# Mutational analysis of a minibinder against a HicB family protein

Target, a HicB family protein from Hyphomicrobiales (possibly a single domain of it): MKAKIIHLAMAEANGLVYVTSPDLPGLYVSGRSREEVIEGVPEAIRVMFAARGTDVIVREVETDTKVPPWVAVPTAHEAA

Starting minibinder, 76 residues: SMSIEEMIDIVDDAFETLAERDGMDYADLMEAFLDLSLKDKRELARIVEEKREKLGESPDQIADAALRYLQEKRNQ

Folding the sequences together gives this model.
């Protein structure tokens, strides 16, 4: 696996703020505020990759967007 | 302008080459890249793309250039 960019989509519904991603189907983080939800994003991403058998580090990418993307970087190199 | 996703795709093969050939840690290389300023990220991606697409340099030559760039920026 190579490094993968994870774009976020943030929305509000039923008194909650939540995040999903088109790049990681099944990613779902909810909370009562934008800040709470974003704080939970990196661990949620890491757990999803771990469930697939891939250990990753997760980095926020500095951009000028309202909801910056993240990058999942595999920590174990597999022989080609 | 080039997106961060495009820059990552451009440098990825060079870092995989360094990992496979020299036993370097792919995650360390990618983190070093991600730690660069946006300007420096764009510069390295441009160098790699030019060497690959216009100069026809080998994967090994491109990987060496990418490593030299990261090492040079670490010393700043």

The target site combined hydrophobic strand residues (I5, I57, V71, V73 and P74) with a basic one, R59. Target loops contributed K2, A3, V61, E62, P69 and T75. All structures and effects described here were computed, and none was measured. Below, target residues are always labelled as such, and all others belong to the binder.

The starting design engaged this site with two helices. On helix 1, I4, E5, I8 and D12 lay against target V61, I5, V71 and K2, respectively. On helix 2, Y26 hydrogen-bonded to the backbone of target A3 and covered target V73 and P74, while M30 met target A3 and V73. E31 rested on target I57, and both E31 and D35 formed salt bridges with target R59, against which L34 also packed. Each variant was made from, and compared with, the best design at that point, termed the parent.

## Helix 2 and the target strands

Grafting A19N/L34Q onto the parent greatly loosened its predicted grip on the target. A19, on helix 1, had made no lasting contact, whereas L34 had lain against target R59. The variant could not be placed reliably, so its contacts were unknown. Glutamine may be a poor partner for the aliphatic stem of arginine, and asparagine is a weaker helix former than alanine, so either mutation could have contributed.

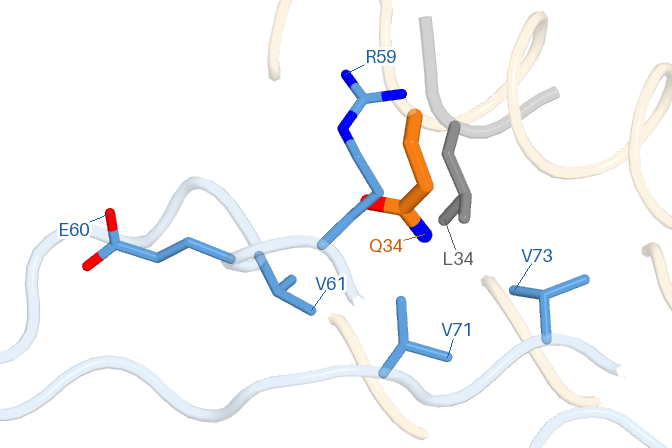
L34Q beside target R59, V61, V71 and V73, with the old side chain in gray, the new one in orange and target residues in blue. Throughout, dashed lines are the polar contacts of just the one model drawn; the text follows the consensus of the predictions, so the two can differ.

Versus the parent, the Y26W/M30L/L34Y variant was predicted to be a far weaker binder. The three original helix 2 residues had together covered target A3, R59, V73 and P74, and no dependable binding mode emerged for their replacements. Tryptophan lacks the tyrosine hydroxyl, leucine is less pliable than methionine, and tyrosine adds bulk at position 34. Any of these might have spoiled a close fit.

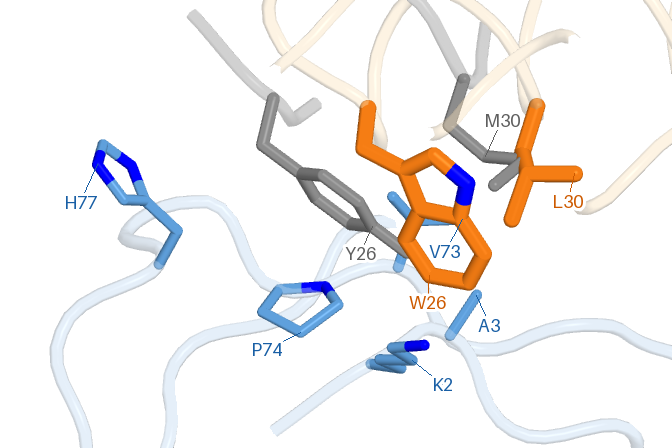
Y26W and M30L near target K2, A3, V73 and P74.

For the A27G/L34A/D35N variant, binding was expected to be much weaker than the parent's. A27 had only grazed target V73, P74 and T75, while L34 and D35 had held target R59. The new complex was too uncertain to interpret. Shortening the leucine and neutralizing the aspartate plausibly removed both nonpolar and ionic support for the arginine, and glycine may have destabilized helix 2. All three variants so far had replaced L34, which suggested, without proving, that it mattered.

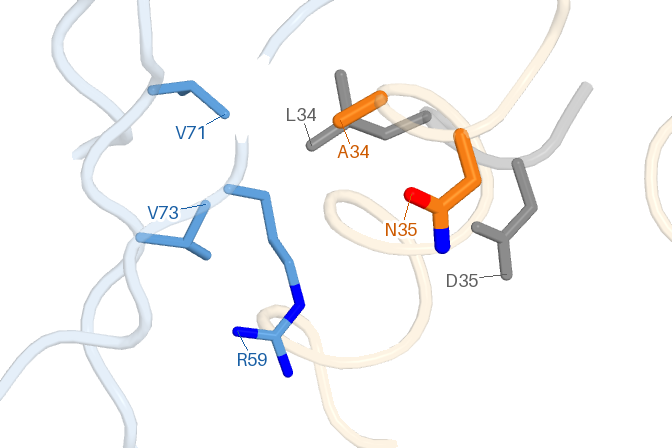
L34A and D35N with target R59, V71 and V73.

## Helix 1 at the target N terminus, and positions outside the interface

With D12S/A14L, both on helix 1, predicted binding improved, and this variant became the parent. D12 had rested against target K2, whereas the smaller S12 only brushed target A3. Position 14 made no stable contact as either residue. Elsewhere, E5 gained target P69, I8 gained target I5 and V61, and I4 lost its packing against target V61. Helix 1 may therefore have settled differently on the site, although neither mutation could be credited alone.

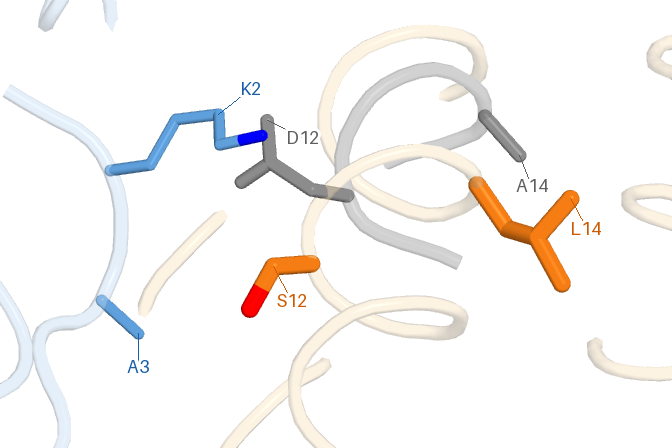
D12S and A14L, shown with target K2 and A3.

Introducing S12D/D60E into the new parent left its modelled grip about the same. The restored aspartate exchanged serine's light touch for packing against target K2 and a hydrogen bond to the backbone of target A3, while E5 lost target P69. Position 60, on helix 4, stayed out of the interface. These changes may have offset one another, and serine did not appear essential to the earlier gain.

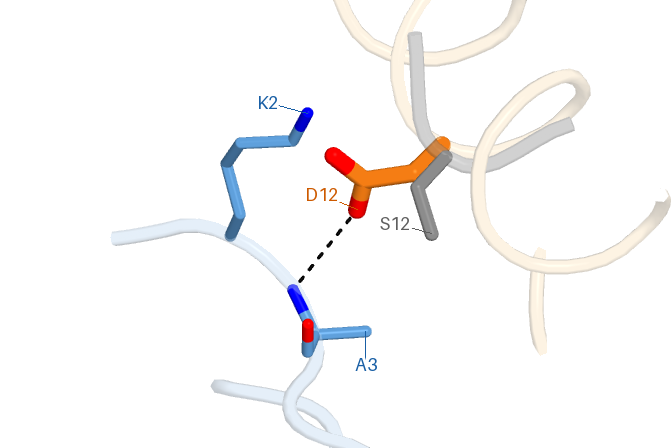
S12D next to target K2 and A3.

Relative to the parent, S12D/R42K/D60E was predicted to be a roughly equal binder. D12 again met target K2 and bonded to the backbone of target A3, and E5 again parted from target P69. The additional mutation, on helix 3, preserved a positive charge at a position with no persistent target contact.

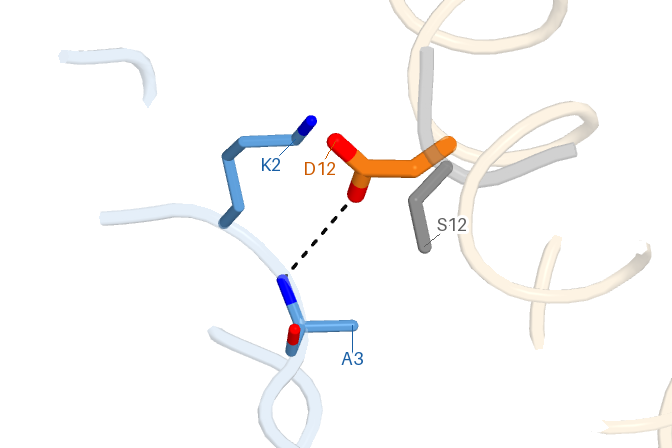
The S12D mutation with target residues K2 and A3.

For R42K/D60E, expected binding was on par with the parent's. Neither position engaged the target before or after, and both kept their charge. The apparent neutrality of this pair implied that S12D had also had little net effect in the two preceding variants.

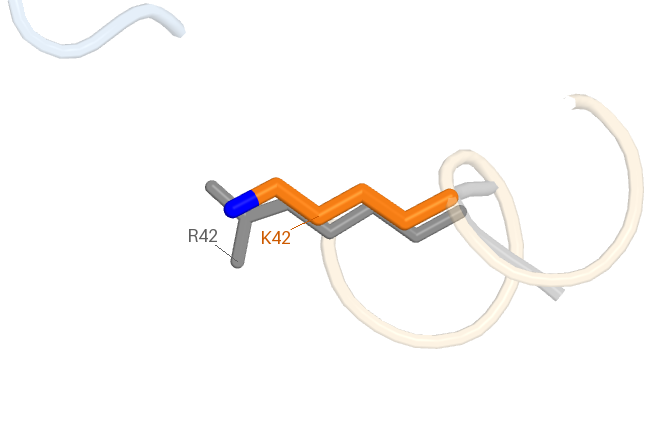
R42K, with no target residue near enough to be drawn.

In the case of D9E/S12D/R42K, computed binding suffered. D9 had skimmed target I5, but E9 held no contact, and position 42 remained uninvolved. D12 met target K2 without forming the backbone hydrogen bond. D13 lost the salt bridge it had made with target K2 in the parent, E5 lost target P69, and I4 replaced I8 against target V61. Because the other two mutations had been tolerated together, D9E was the likeliest cause, alone or in combination with D12.

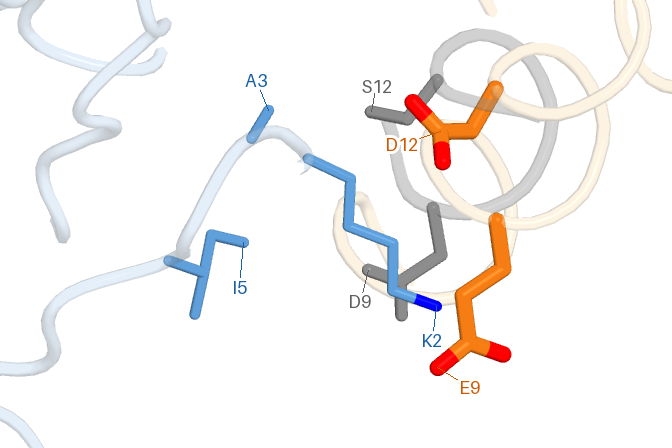
S12D and D9E near target K2, A3 and I5.

## The hydrophobic patch and its charged neighbours

Placing M30L/E31M on helix 2 of the parent loosened its predicted hold. L30 kept methionine's contact with target V73. M31 lay against target I57, R59 and V73, but could not reproduce glutamate's salt bridge to the arginine. On helix 1, I4 gained target V61 and E5 lost target P69. Broader nonpolar contact thus brought no net benefit, perhaps because the negative charge was useful near target R59 or because leucine fitted less well at position 30.

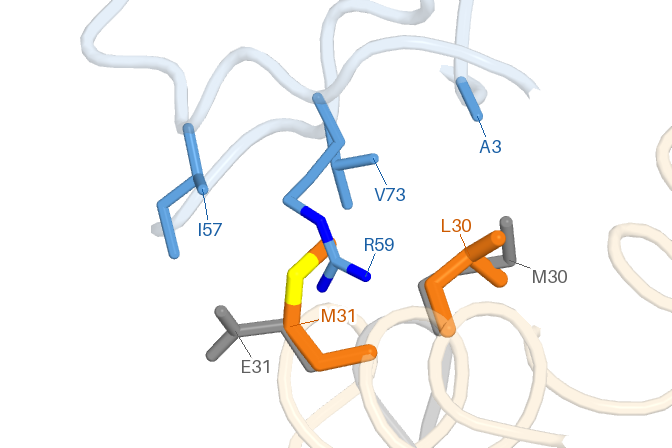
E31M and M30L among target A3, I57, R59 and V73.

Compared with the parent, D13P/E16D/L38Y was modelled as a far weaker binder. P13 gave up the salt bridge to target K2. E16 had packed against the same lysine, but the shorter D16 only grazed target K2 and H77. On helix 3, Y38 scarcely reached target E62, where leucine had packed. I8 shifted from target V61 to target V71, I4 gained target V61, and E5 lost target P69. Proline, which lacks a backbone amide hydrogen, may also have distorted helix 1.

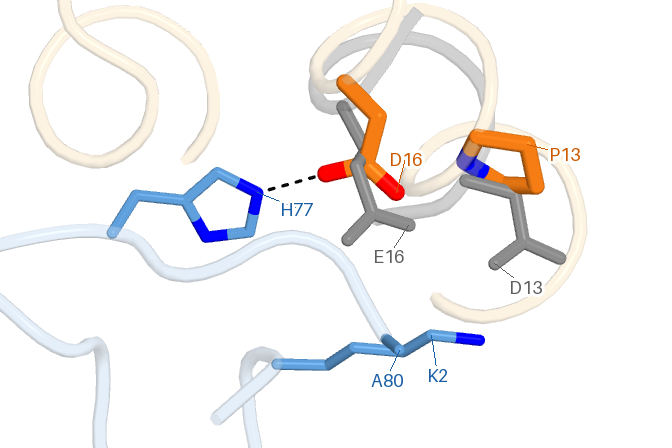
E16D and D13P with target K2, H77 and A80.

## The start of helix 1 and target I5 and E62

For I4N/E5T/M24Y, binding was expected to be stronger than the parent's, and all three mutations were carried forward. I4 had made only glancing contact with target V61 and E62, whereas N4 hydrogen-bonded to the backbone of target E62. A small amide is well suited to the exposed backbone of a loop. Position 5 switched from target P69 to target I5, a reasonable partner for threonine's methyl group. Loop position 24 made no steady contact in either form, although nearby Y26 gained target K2.

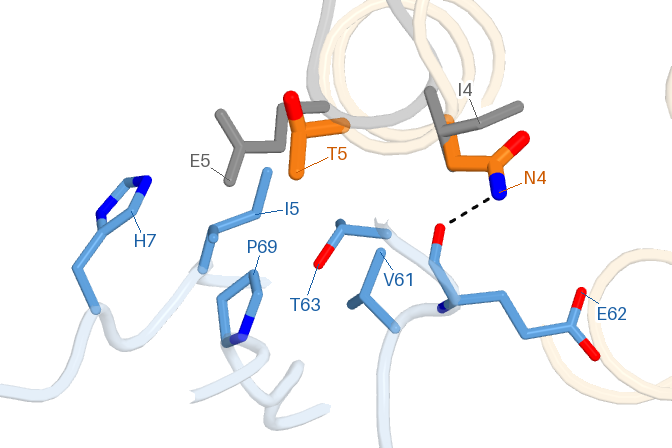
E5T and I4N beside target I5, V61, E62 and P69.

With the double reversion T5E/S12D, predicted binding declined relative to this new parent. E5 retained target I5, added target P69 and hydrogen-bonded to target H7. D12 packed against target K2 and bonded to the backbone of target A3, both of which serine had merely brushed. I8 gained target V71, while Y26 lost target K2. The mostly added contacts did not readily explain the result, though two more carboxylates on an already acidic helix may have carried a cost.

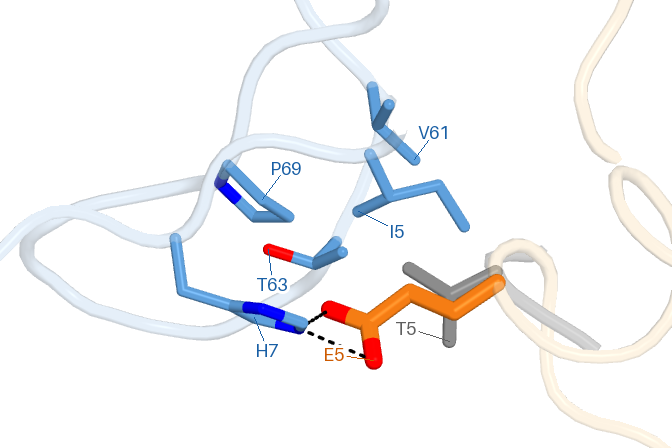
T5E with target I5, H7 and P69.

Adding T5E/K54N to the parent left its computed grip essentially unchanged. Where threonine had met target I5, glutamate again reached target I5, P69 and H7. Position 54, on helix 3, had no sustained contact before or after. The previous decline therefore seemed to involve S12D in this background, possibly through its pairing with T5E.

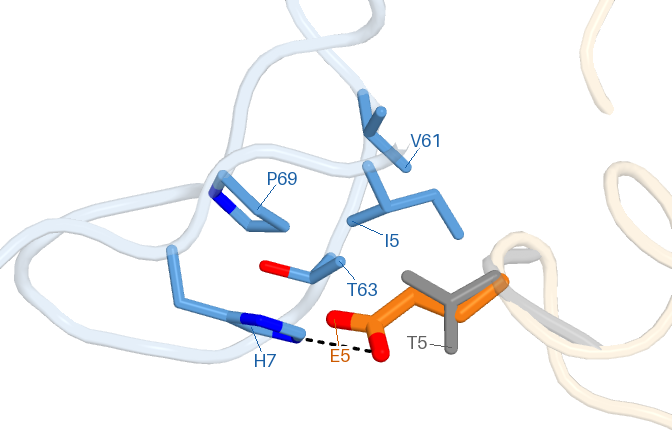
T5E near target I5, H7, V61, T63 and P69.

Against the parent, T5E/R74Q was predicted to bind about equally well. E5 made the same additional contacts with target P69 and H7, and position 74, on helix 4, remained outside the interface. The hydrogen bond to histidine may only have repaid the cost of ordering and partly desolvating a long, charged side chain.

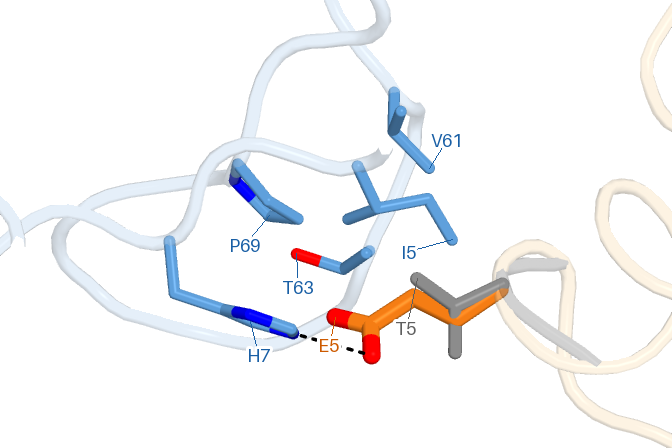
The T5E mutation alongside target I5, H7 and P69.

## Helices 1 and 2 across the site

For D9I/E16R/D35Y, expected binding fell far below the parent's. D9 had lightly touched target I5, E16 had lain against target K2, and D35 had paired with target R59. No trustworthy arrangement of the new complex was obtained. Arginine at position 16 would bring like charges together, and tyrosine at position 35 cannot form a salt bridge, so lost charge complementarity was a plausible explanation.

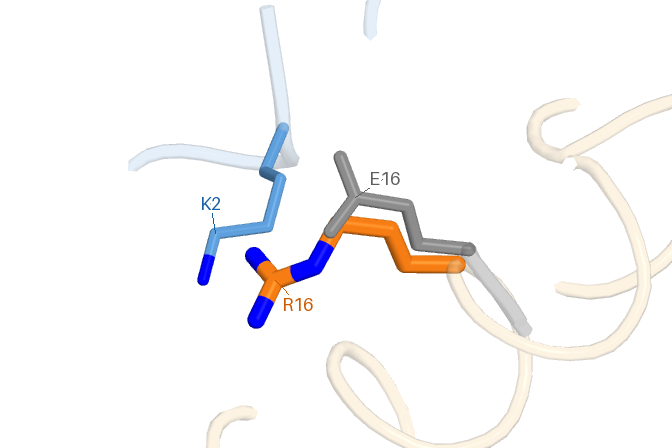
E16R and target K2, with the variant superimposed on the parent's pose.

As for I8T/A27F/E31L, modelled binding was little affected. T8 kept target I5 but exchanged target V61 for target V71. Alanine at position 27 had met target T75, and the phenyl ring extended this to target I57 and V73. L31 lost glutamate's packing against target I57 and only skimmed target R59. E16 and Y26 gained target H77, while Y26 lost target V73. The ring appeared to take over surface from its neighbours, which could explain the lack of a net gain.

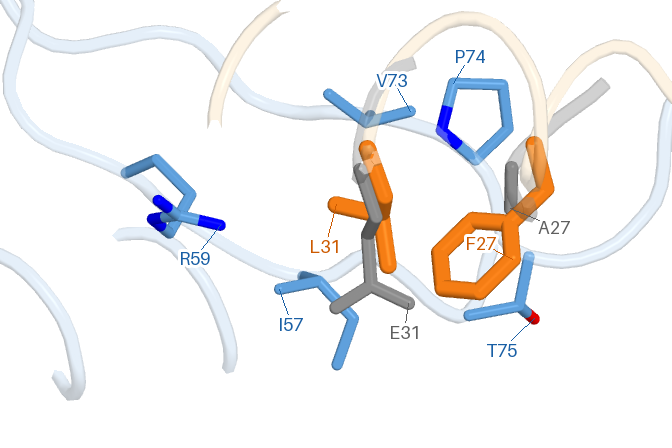
A27F and E31L with target I57, R59, V73 and T75.

Building T5E/T17I into the parent made no appreciable difference to its predicted hold. E5 once more supplemented the contact with target I5 by reaching target P69 and bonding to target H7. Position 17, on helix 1, did not engage the target as either residue. The repeated tolerance of T5E suggested that the gain from I4N/E5T/M24Y owed more to position 4, position 24 or both.

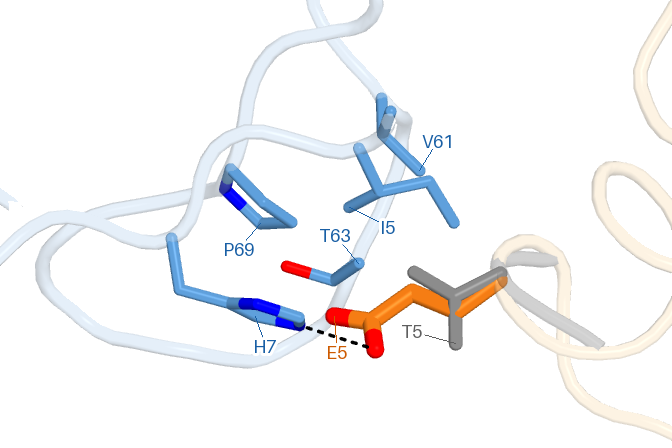
T5E in the vicinity of target I5, H7 and P69.

Versus the parent, I8T/D13A was predicted to be a comparable binder. T8 lay against target I5 and V71, where isoleucine had met target I5 and V61, and T5 lost its contact with target I5. A13 kept only a faint contact with target K2 in place of the salt bridge. That bridge thus seemed dispensable here, and its loss alone was unlikely to explain the earlier proline-containing variant.

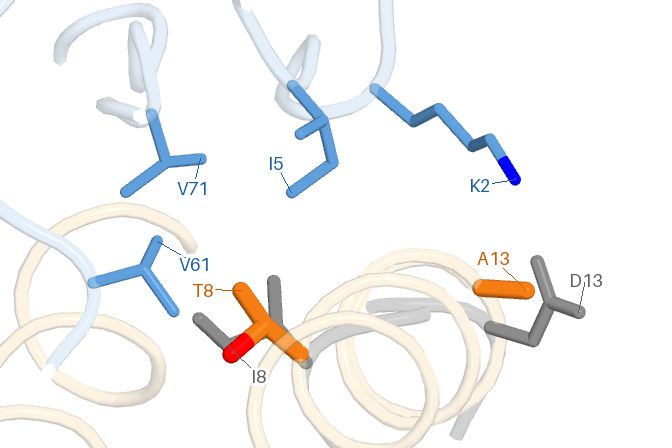
I8T and D13A with target K2, I5, V61 and V71.

For S12N/D13E, binding was expected to be far weaker than the parent's. N12 replaced serine's slight contacts with a hydrogen bond to the backbone of target A3, while E13 lost the bridge to target K2 despite keeping its charge. Farther away, N4 lost its bond to target E62, I8 left target V61, and L38 gained packing and a backbone hydrogen bond with target E62. Since alanine had been tolerated at position 13, the larger side chains may have acted by displacing helix 1.

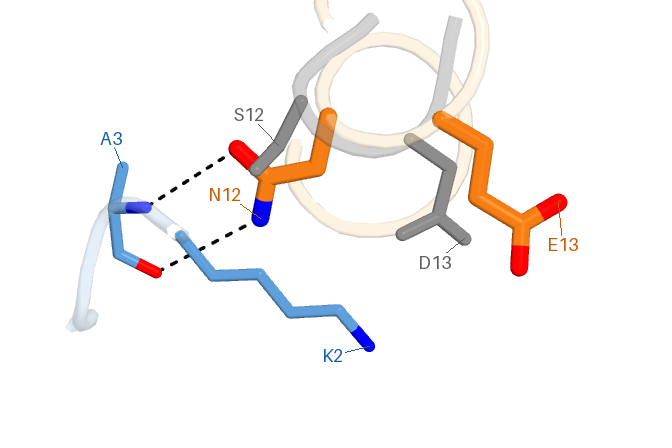
S12N and D13E beside target K2 and A3.

## The complete interface

The best design carried I4N/E5T/D12S/A14L/M24Y. It was predicted to bind far better than the starting design, and its interface was modelled with confidence.

Final sequence: SMSNTEMIDIVSDLFETLAERDGYDYADLMEAFLDLSLKDKRELARIVEEKREKLGESPDQIADAALRYLQEKRNQ

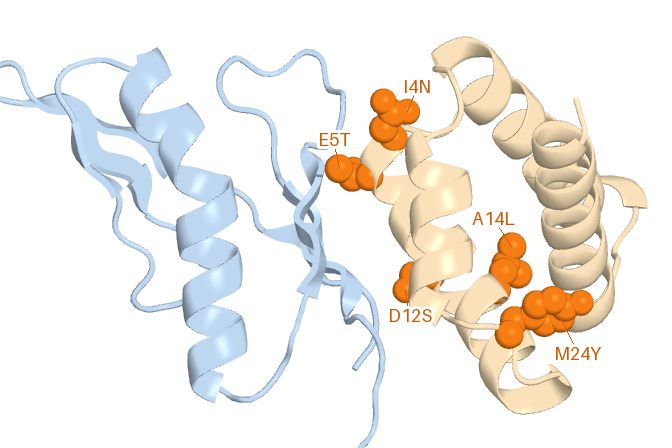
The whole final complex, with the target in pale blue, the binder in pale orange and side chains that differ from the start as orange spheres.

On helix 1, the predictions favored a design with a small hydrogen-bonding residue, N4, at the backbone of target E62, and branched side chains, T5 and I8, against target I5. Glutamate at position 5 and threonine at position 8 could also be accommodated. D13 and E16 met target K2, although the D13 salt bridge appeared optional, and serine was the safest residue tried at position 12. L14 and Y24 accompanied the predicted gains without steady target contacts and may have helped indirectly.

On helix 2, the predictions favored the original residues. Aromatic Y26 covered target K2, A3, V73 and P74 and bonded to the target backbone, while A27, M30 and E31 met target T75, V73 and I57, respectively. Aliphatic L34 lay against target R59 and V71, and acidic D35 paired with the arginine. On helix 3, K41 supplied a positive partner for target E62.

The predictions disfavored variants that replaced L34 or D35, put leucine at position 30, altered D9 or E16, introduced proline into helix 1, or enlarged positions 12 and 13 together, although each change was seen only in combination. Overall, they favored intact helices with nonpolar side chains over the target strands and acidic ones near target K2 and R59, and did not reward added contacts for their own sake.